Q: What is the target, and where does the binder sit?

A: It is a lysozyme inhibitor LprI-like N-terminal domain-containing protein from Acetobacter okinawensis. A 91-residue minibinder lays its first two helices against a mostly helical site. All structures and binding outcomes here are computed, not measured.

Q: The target sequence is: MSTGDAAQGVNYAMIACMTHEDTQQDKQLNQAYKATMSRLGPAQKTALRESERAWIKNRSAPCDKKLAGEDGQMAQVDAAGCHLDETINRIIFIENYK

The starting binder is: NSMSSKEIDEFIEKLLEEVKLLIKLLRKFVEFYRKHRNKTMSEFLAEVFISAFETYLKDAKSVDHPYKEFLASIIKGNIEFLEELLKEIRA

Predicted structure:
């Protein structure tokens, strides 16, 4: 392989790895949500449910801005990394919810 | 027919741009590894990066051009970095 294809193959591998890890973290998020909900009182459950609904609706917006960035070849890698970080941050929020 | 001087220049310029992209991707990979410490995926990615840089090293060495040694030096430096990182990942 003499040109171009090597870097593009790496790009694809990066996206696949980050996307796979985000999927794993999304499973952890669902588990954290269920565990936290089980320990909350009625008012807290209502508040967290509304917060989670809003978060799901808006989770992609800050990361999708990276897809519009001037570095088109890096855009998907940057967006995938952003999504992963957002998922991890949400897990922490939910686990510490009171 | 063999490449003209102009074609060799264009080949090296394109190769430099591809190496620059690969280095940008490498920086993101390092961030990914440091943040998430997923050893299996990071070992795989490090090997993919090494293979890609080795391909570009062969491309750089395939032509006679004043930038040949400069480009090869940059590529070799990144391979050495990845080999050290791979040792850390496997530890």
């Amino acid at each position: 392989m003499s040109t171009g294809d090597a870097a593009q193959g790496v790009n694809y591998a990066m996206i696949a790895c980050m996307t796979h890890e985000d999927t794993q973290q999304d499973k952890q998020l669902n588990q954290a949500y269920k565990a936290t909900m089980s320990r909350l009182g009625p008012a807290q459950k209502t508040a967290l449910r509304e917060s989670e609904r809003a978060w799901i609706k808006n989770r992609s917006a800050p990361c999708d801005k990276k897809l519009a960035g001037e570095d088109g070849q890096m855009a998907q890698v940057d967006a995938a990394g952003c999504h992963l970080d957002e998922t991890i941050n949400r897990i922490i929020f939910i686990e510490n919810y009171k | 027919n063999s490449m003209s001087s102009k074609e060799i220049d264009e080949f090296i310029e394109k190769l430099l741009e591809e190496v620059k992209l690969l280095i940008k991707l490498l920086r993101k990979f390092v961030e990914f590894y440091r943040k998430h410490r997923n050893k299996t995926m990071s070992e795989f990615l490090a090997e993919v990066f090494i293979s890609a840089f080795e391909t570009y090293l062969k491309d750089a060495k395939s032509v006679d051009h004043p930038y040949k040694e400069f480009l090869a030096s940059i590529i070799k430096g990144n391979i050495e970095f990845l080999e050290e990182l791979l040792k850390e990942i496997r530890a």

How do they meet?

A: The binder covers a nonpolar strip formed by target Ala6, Ala7, Val10, Met14 and Cys17, along with nearby Met74. Binder Lys24, Lys28 and Lys35 form salt bridges with target Asp71, Asp78 and Asp85. This design is the first template, the running best that each round mutates.

Q: What does L21F+S42G do?

A: It is predicted to bind about as well, so the template stays. In helix 1, binder Phe21 keeps leucine's contacts with target Ala7 and Gln73 and adds Asn11 and Met74, without evident benefit. Binder position 42 has no stable contact either way.

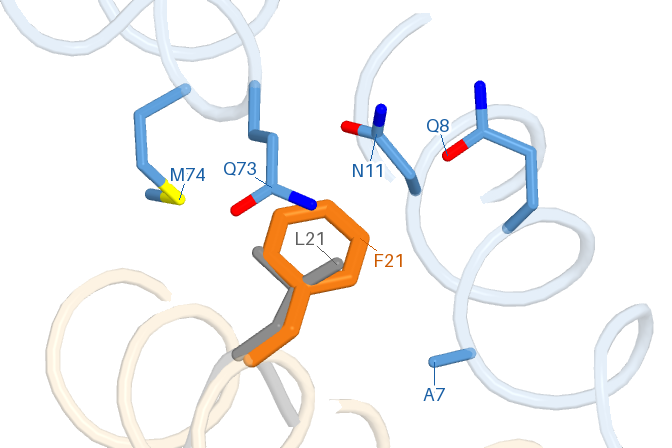
L21F beside target Ala7, Asn11, Gln73 and Met74, with the old side chain gray, the new one orange and target residues blue. Only one of the repeated predictions is pictured each time, with dashes for its possible hydrogen bonds; the text goes by what most predictions agree on, which may be fewer bonds.

Q: And L21Y+L25M?

A: Predicted binding is similar, and neither mutation is kept. Binder Tyr21 hydrogen-bonds to target Asn11 and reaches Met74 but leaves Gln73, while binder Met25 trades target Asn11 for Met14 and Val77. The salt bridge to target Asp71 disappears, so gains and losses may cancel.

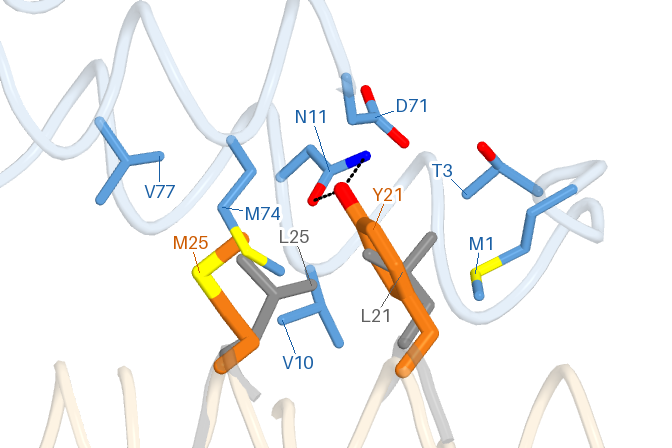
L21Y+L25M with target Val10, Asn11, Asp71, Met74 and Val77.

Q: What about E18R+L22A+A52P?

A: That design is predicted to bind far worse and is dropped. Binder Ala22 loses leucine's packing against target Ala7 and Val10, while binder Arg18, like the glutamate, only grazes the target. Binder Pro52 touches more of the strip, but proline may distort helix 2. Lost packing and backbone strain are both plausible causes.

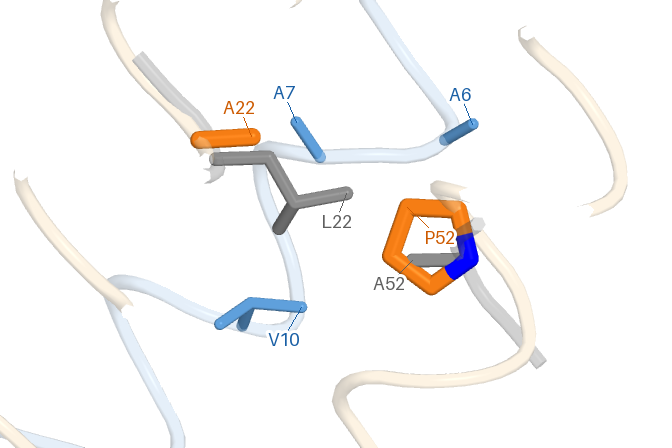
L22A+A52P with target Ala6, Ala7 and Val10.

Q: How does S5K+L21F+F49M fare?

A: It is predicted to bind better and becomes the template. Binder Phe21 again adds target Asn11 and Met74, binder Met49 keeps phenylalanine's contacts with target Val10 and Met14, and binder Lys28 also reaches that methionine. Binder Lys5 makes no lasting contact. L21F brings no gain alongside S42G, so no single mutation can take the credit.

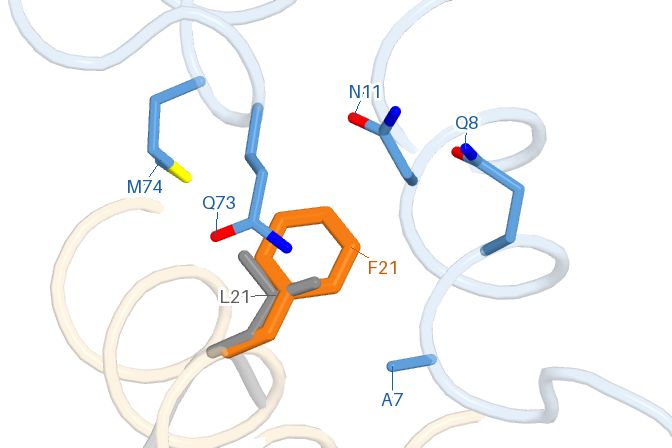
L21F with target Ala7, Gln8, Asn11, Gln73 and Met74.

Q: What comes of L25V+M49I?

A: Predicted binding is much worse, so the template stands. Binder Leu25 sits among target Val10, Asn11, Met14 and Met74, which the shorter valine hardly reaches. Binder Ile49 loses target Met14, and binder Lys24 leaves target Asp71 and Met74. Side chains that branch close to the backbone may fit this central patch poorly.

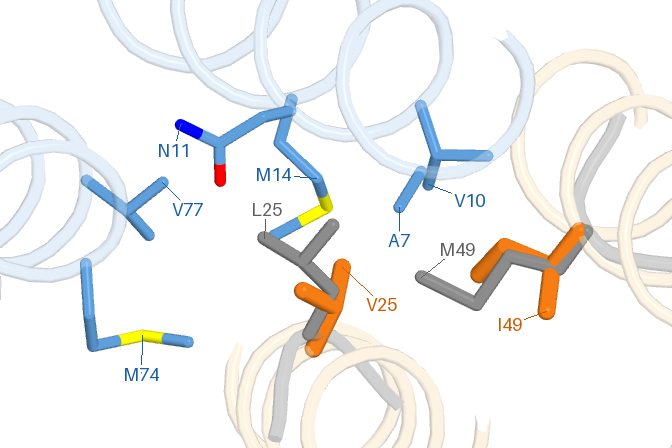
L25V+M49I with target Val10, Asn11, Met14 and Met74.

Q: And L22V+T55M?

A: The pair is predicted to bind worse and is discarded. Binder Val22 still meets target Ala7 and Val10, and binder Met55 adds target Met1 to its Ala6 contact. However, binder Leu25, Lys28 and Met49 all lose target Met14, suggesting that the central packing shifts.

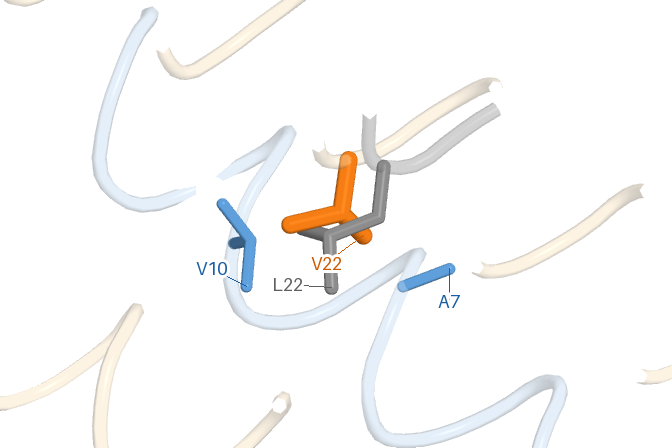
L22V with target Ala7 and Val10.

Q: What happens with F29L+M41W+M49Y?

A: This too is predicted to bind worse, leaving the template unchanged. The new side chains keep their target partners: Met14 for binder Leu29, Cys17 and His20 for binder Trp41, and Val10 and Met14 for binder Tyr49. Yet binder Lys24 loses target Asp71 and Met74, perhaps because the altered bulk changes how helix 1 sits.

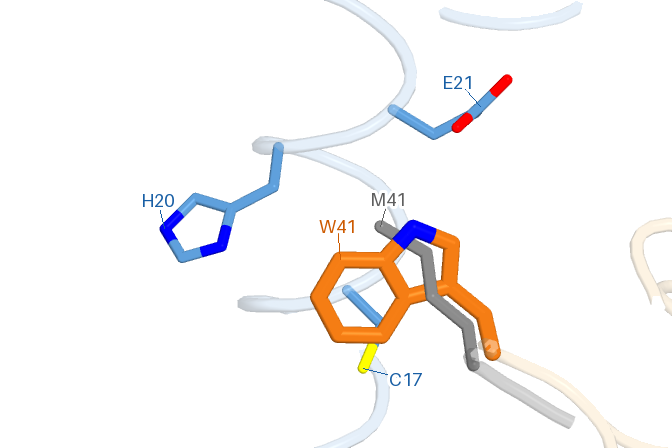
M41W with target Cys17, His20 and Glu21.

Q: What about H36T+A72V?

A: The design is predicted to bind better, and both mutations enter the template. At the end of helix 1, binder His36 touches target Leu84 and hydrogen-bonds to Asp85, whereas threonine rests against target Glu21. Binder Val72, in helix 3, has no stable target contact. A small neutral residue may suit position 36, though this round cannot separate the two mutations.

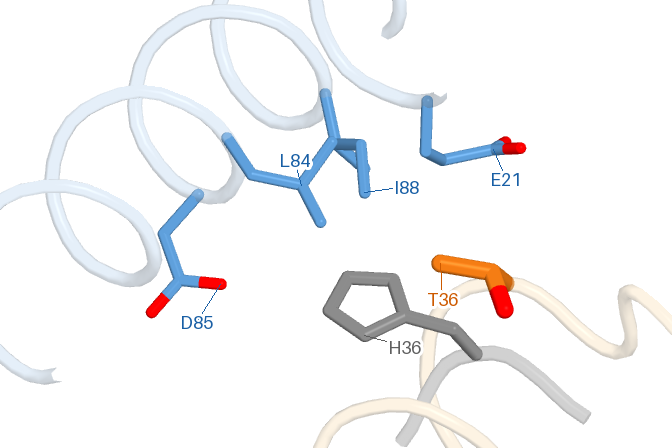
H36T with target Glu21, Leu84, Asp85 and Ile88.

Q: How does K14E+E18D+D64E do?

A: Predicted binding hardly moves, and nothing is carried forward. Binder Asp18 keeps the contact with target Thr3 and adds a hydrogen bond to the Gly4 backbone, which may be worth little where water competes. Binder positions 14 and 64 stay off the interface.

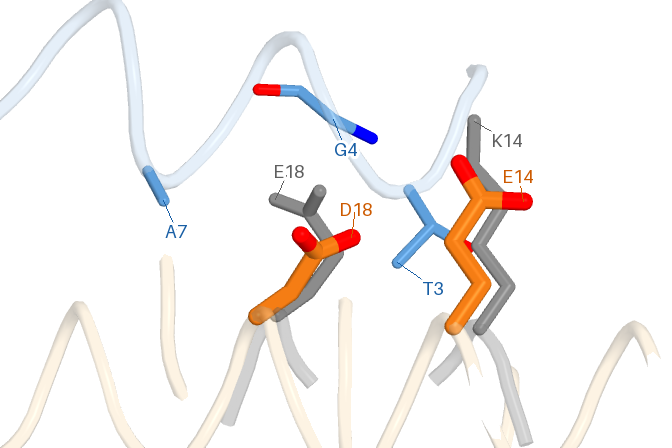
K14E+E18D with target Thr3, Gly4 and Ala7.

Q: And E18N+A52I?

A: It is predicted to bind far worse and is set aside. Binder Asn18 swaps packing for a hydrogen bond with target Thr3, and binder Ile52 reaches target Val10 as well as Ala6. Meanwhile binder Leu22, Lys24 and Phe44 lose target Ala7, Asp71 and Cys17, respectively. Isoleucine may wedge the surfaces apart where alanine lets them close.

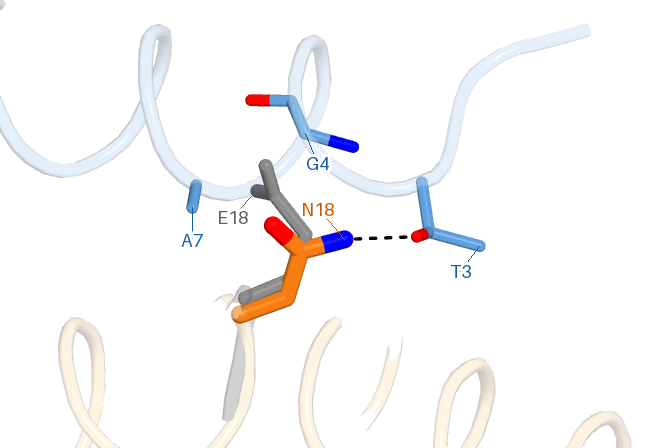
E18N with target Thr3, Gly4 and Ala7.

Q: What does E18D+F44Y+G77E give?

A: No real change is predicted, so the template stays. In helix 2, binder Tyr44 keeps target Cys17 and adds Ala13. Binder Asp18 now only brushes target Thr3, and binder Glu77 has no lasting target partner.

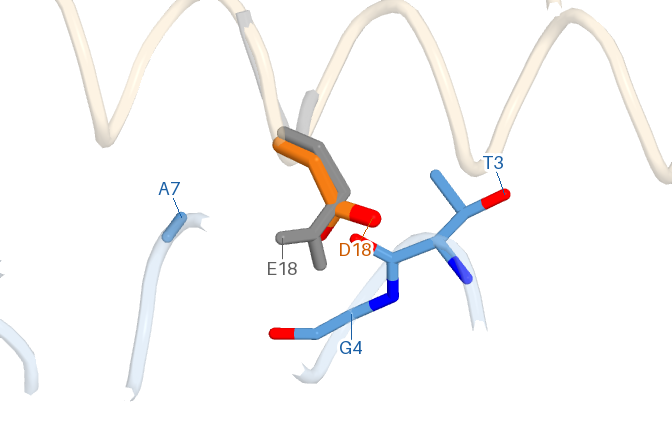
E18D with target Thr3, Gly4 and Ala7.

Q: What about M41A+D64E+Y67K?

A: It is predicted to bind much like the template, which remains. Binder Ala41 retains target Cys17 but gives up His20, suggesting that methionine's reach is dispensable. Binder positions 64 and 67 do not engage the target.

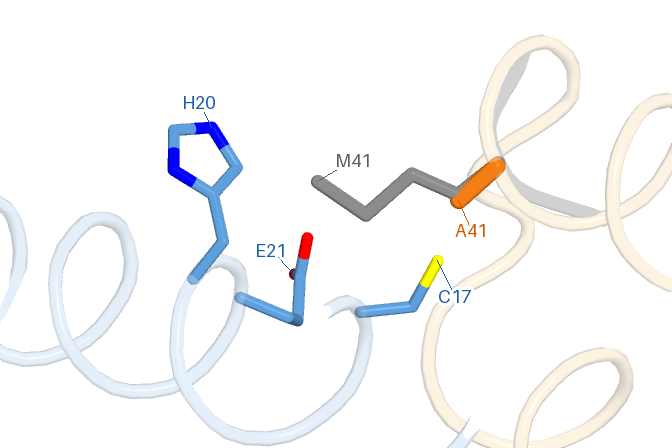
M41A with target Cys17, His20 and Glu21.

Q: And E18D+M41I?

A: Again predicted binding is level, and neither is adopted. Binder Ile41 also keeps target Cys17 without His20, and binder Asp18 slips off target Thr3. Both lost contacts appear to contribute little.

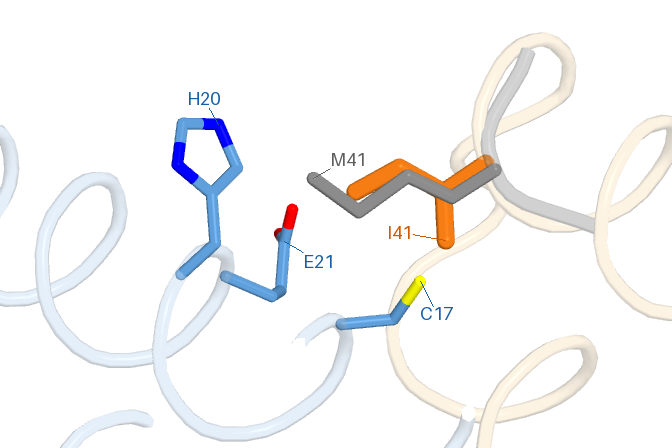
M41I with target Cys17, His20 and Glu21.

Q: How does F21S+T36D fare?

A: Far worse binding is predicted, and the pair is rejected. Binder Ser21 loses all of the ring's packing against target Ala7, Asn11, Gln73 and Met74, and the bridge to target Asp71 breaks. Binder Asp36 puts a negative charge beside target Glu21. Lost packing, repulsion or both could be responsible.

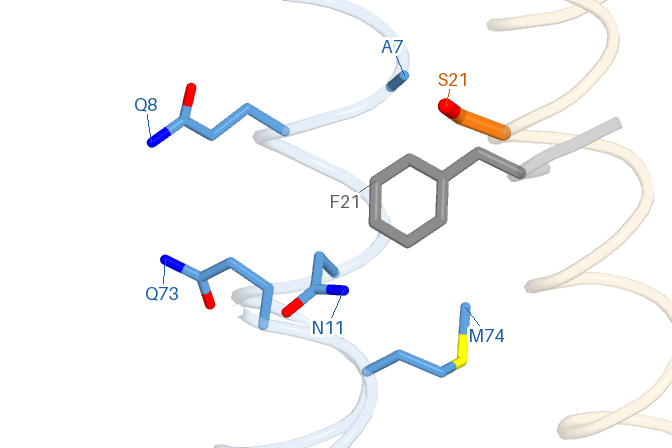
F21S with target Ala7, Asn11, Gln73 and Met74.

Q: What does K14E+F44Y do?

A: It is predicted to bind about equally well and is not kept. Binder Tyr44 again spans target Ala13 and Cys17, while binder Glu14 makes no stable contact. Either aromatic ring seems acceptable at position 44.

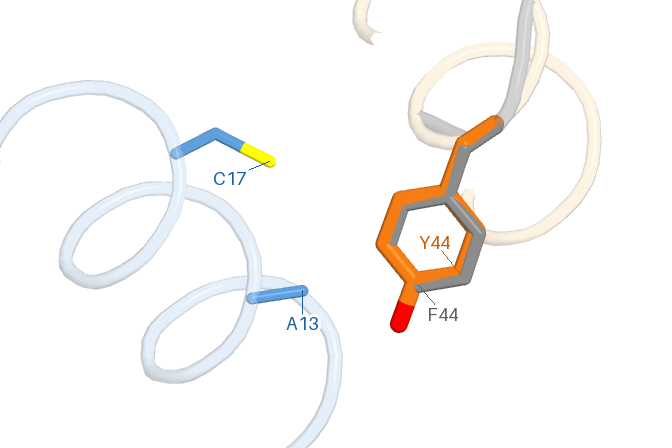
F44Y with target Ala13 and Cys17.

Q: And T36Y+M41I?

A: This pair is predicted to bind worse, so the template holds. Binder Tyr36 leaves target Glu21 to pack against Leu84 and Ile88 and hydrogen-bond to Asp85, which loses its packing with binder Lys35. Binder Ile41 again drops target His20. Since M41I is tolerated alongside E18D, the bulky tyrosine is the likelier cause.

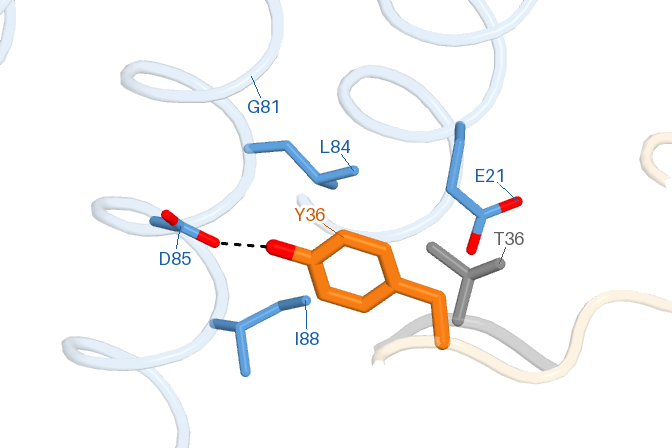
T36Y with target Glu21, Leu84, Asp85 and Ile88.

Q: What comes of E18D+V48E?

A: Binding is predicted to be about the same, and the template is retained. Binder Glu48 only skims target Val10, where valine packs, and binder Asp18 loosens from target Thr3. Binder Phe44 and Met49 pick up target Ala13 and Met14, respectively, which may compensate.

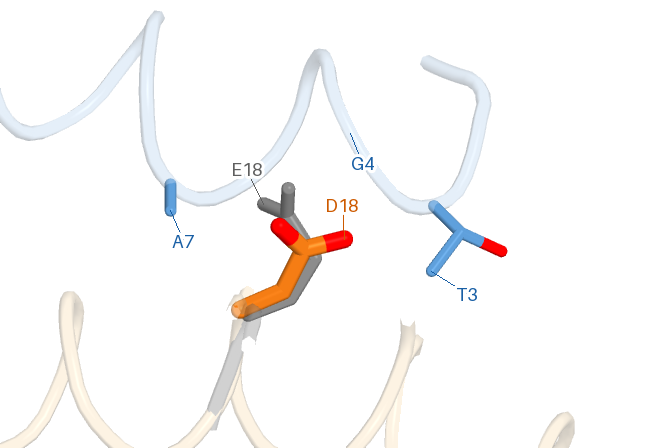
E18D with target Thr3, Gly4 and Ala7.

Q: What about L22E+K28Q+M49L?

A: It is predicted to bind much worse and is dropped. Binder Glu22 brings charge to the nonpolar target Ala7 and Val10 and scarcely contacts them. Binder Gln28 replaces the salt bridge to target Asp78 with a hydrogen bond and loses Met74, while binder Leu49 keeps target Val10. Either of the first two changes could be costly.

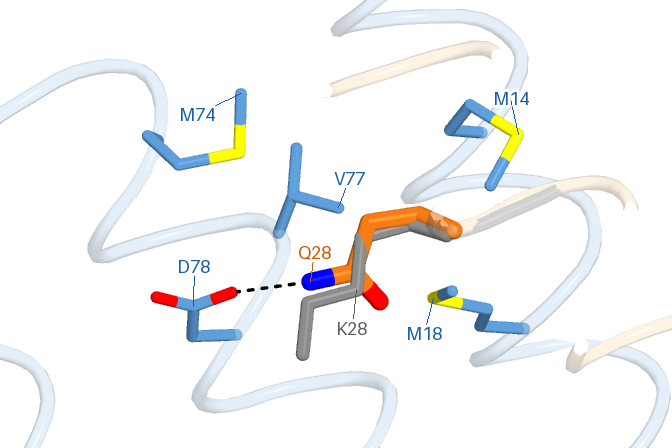
K28Q with target Met74, Val77 and Asp78.

Q: Which design is best overall?

A: The template carrying S5K+L21F+H36T+F49M+A72V, which is predicted to bind better than the start and has a confidently modelled interface. Its sequence is: NSMSKKEIDEFIEKLLEEVKFLIKLLRKFVEFYRKTRNKTMSEFLAEVMISAFETYLKDAKSVDHPYKEFLVSIIKGNIEFLEELLKEIRA

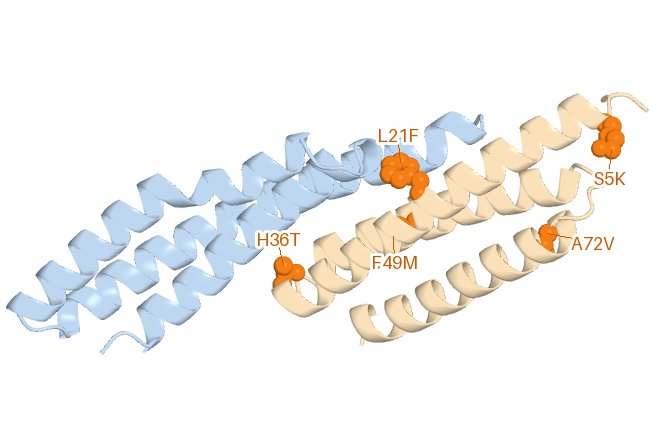
The final complex, with the target pale blue, the binder pale orange and side chains that differ from the start as orange spheres.

Q: What does this target want from a binder?

A: The predictions favor substantial nonpolar side chains on helix 1, with binder Phe21, Leu22 and Leu25 covering target Ala7, Val10, Asn11, Met14 and Met74. On helix 2, binder Leu45, Met49 and a small Ala52 line the same strip. Binder lysines 24, 28 and 35 pair with the target's aspartates, and a small neutral Thr36 suits the spot beside target Glu21. Binder positions 41, 44 and 48 seem more forgiving.

Because mutations come in groups, individual effects are inferred. Still, the predictions favor avoiding smaller residues at binder positions 21, 22 and 25, negative charge at 22 or 36, tyrosine at 36, and proline or bulk at 52. Extra contacts at the rim do not appear to make up for disturbed central packing.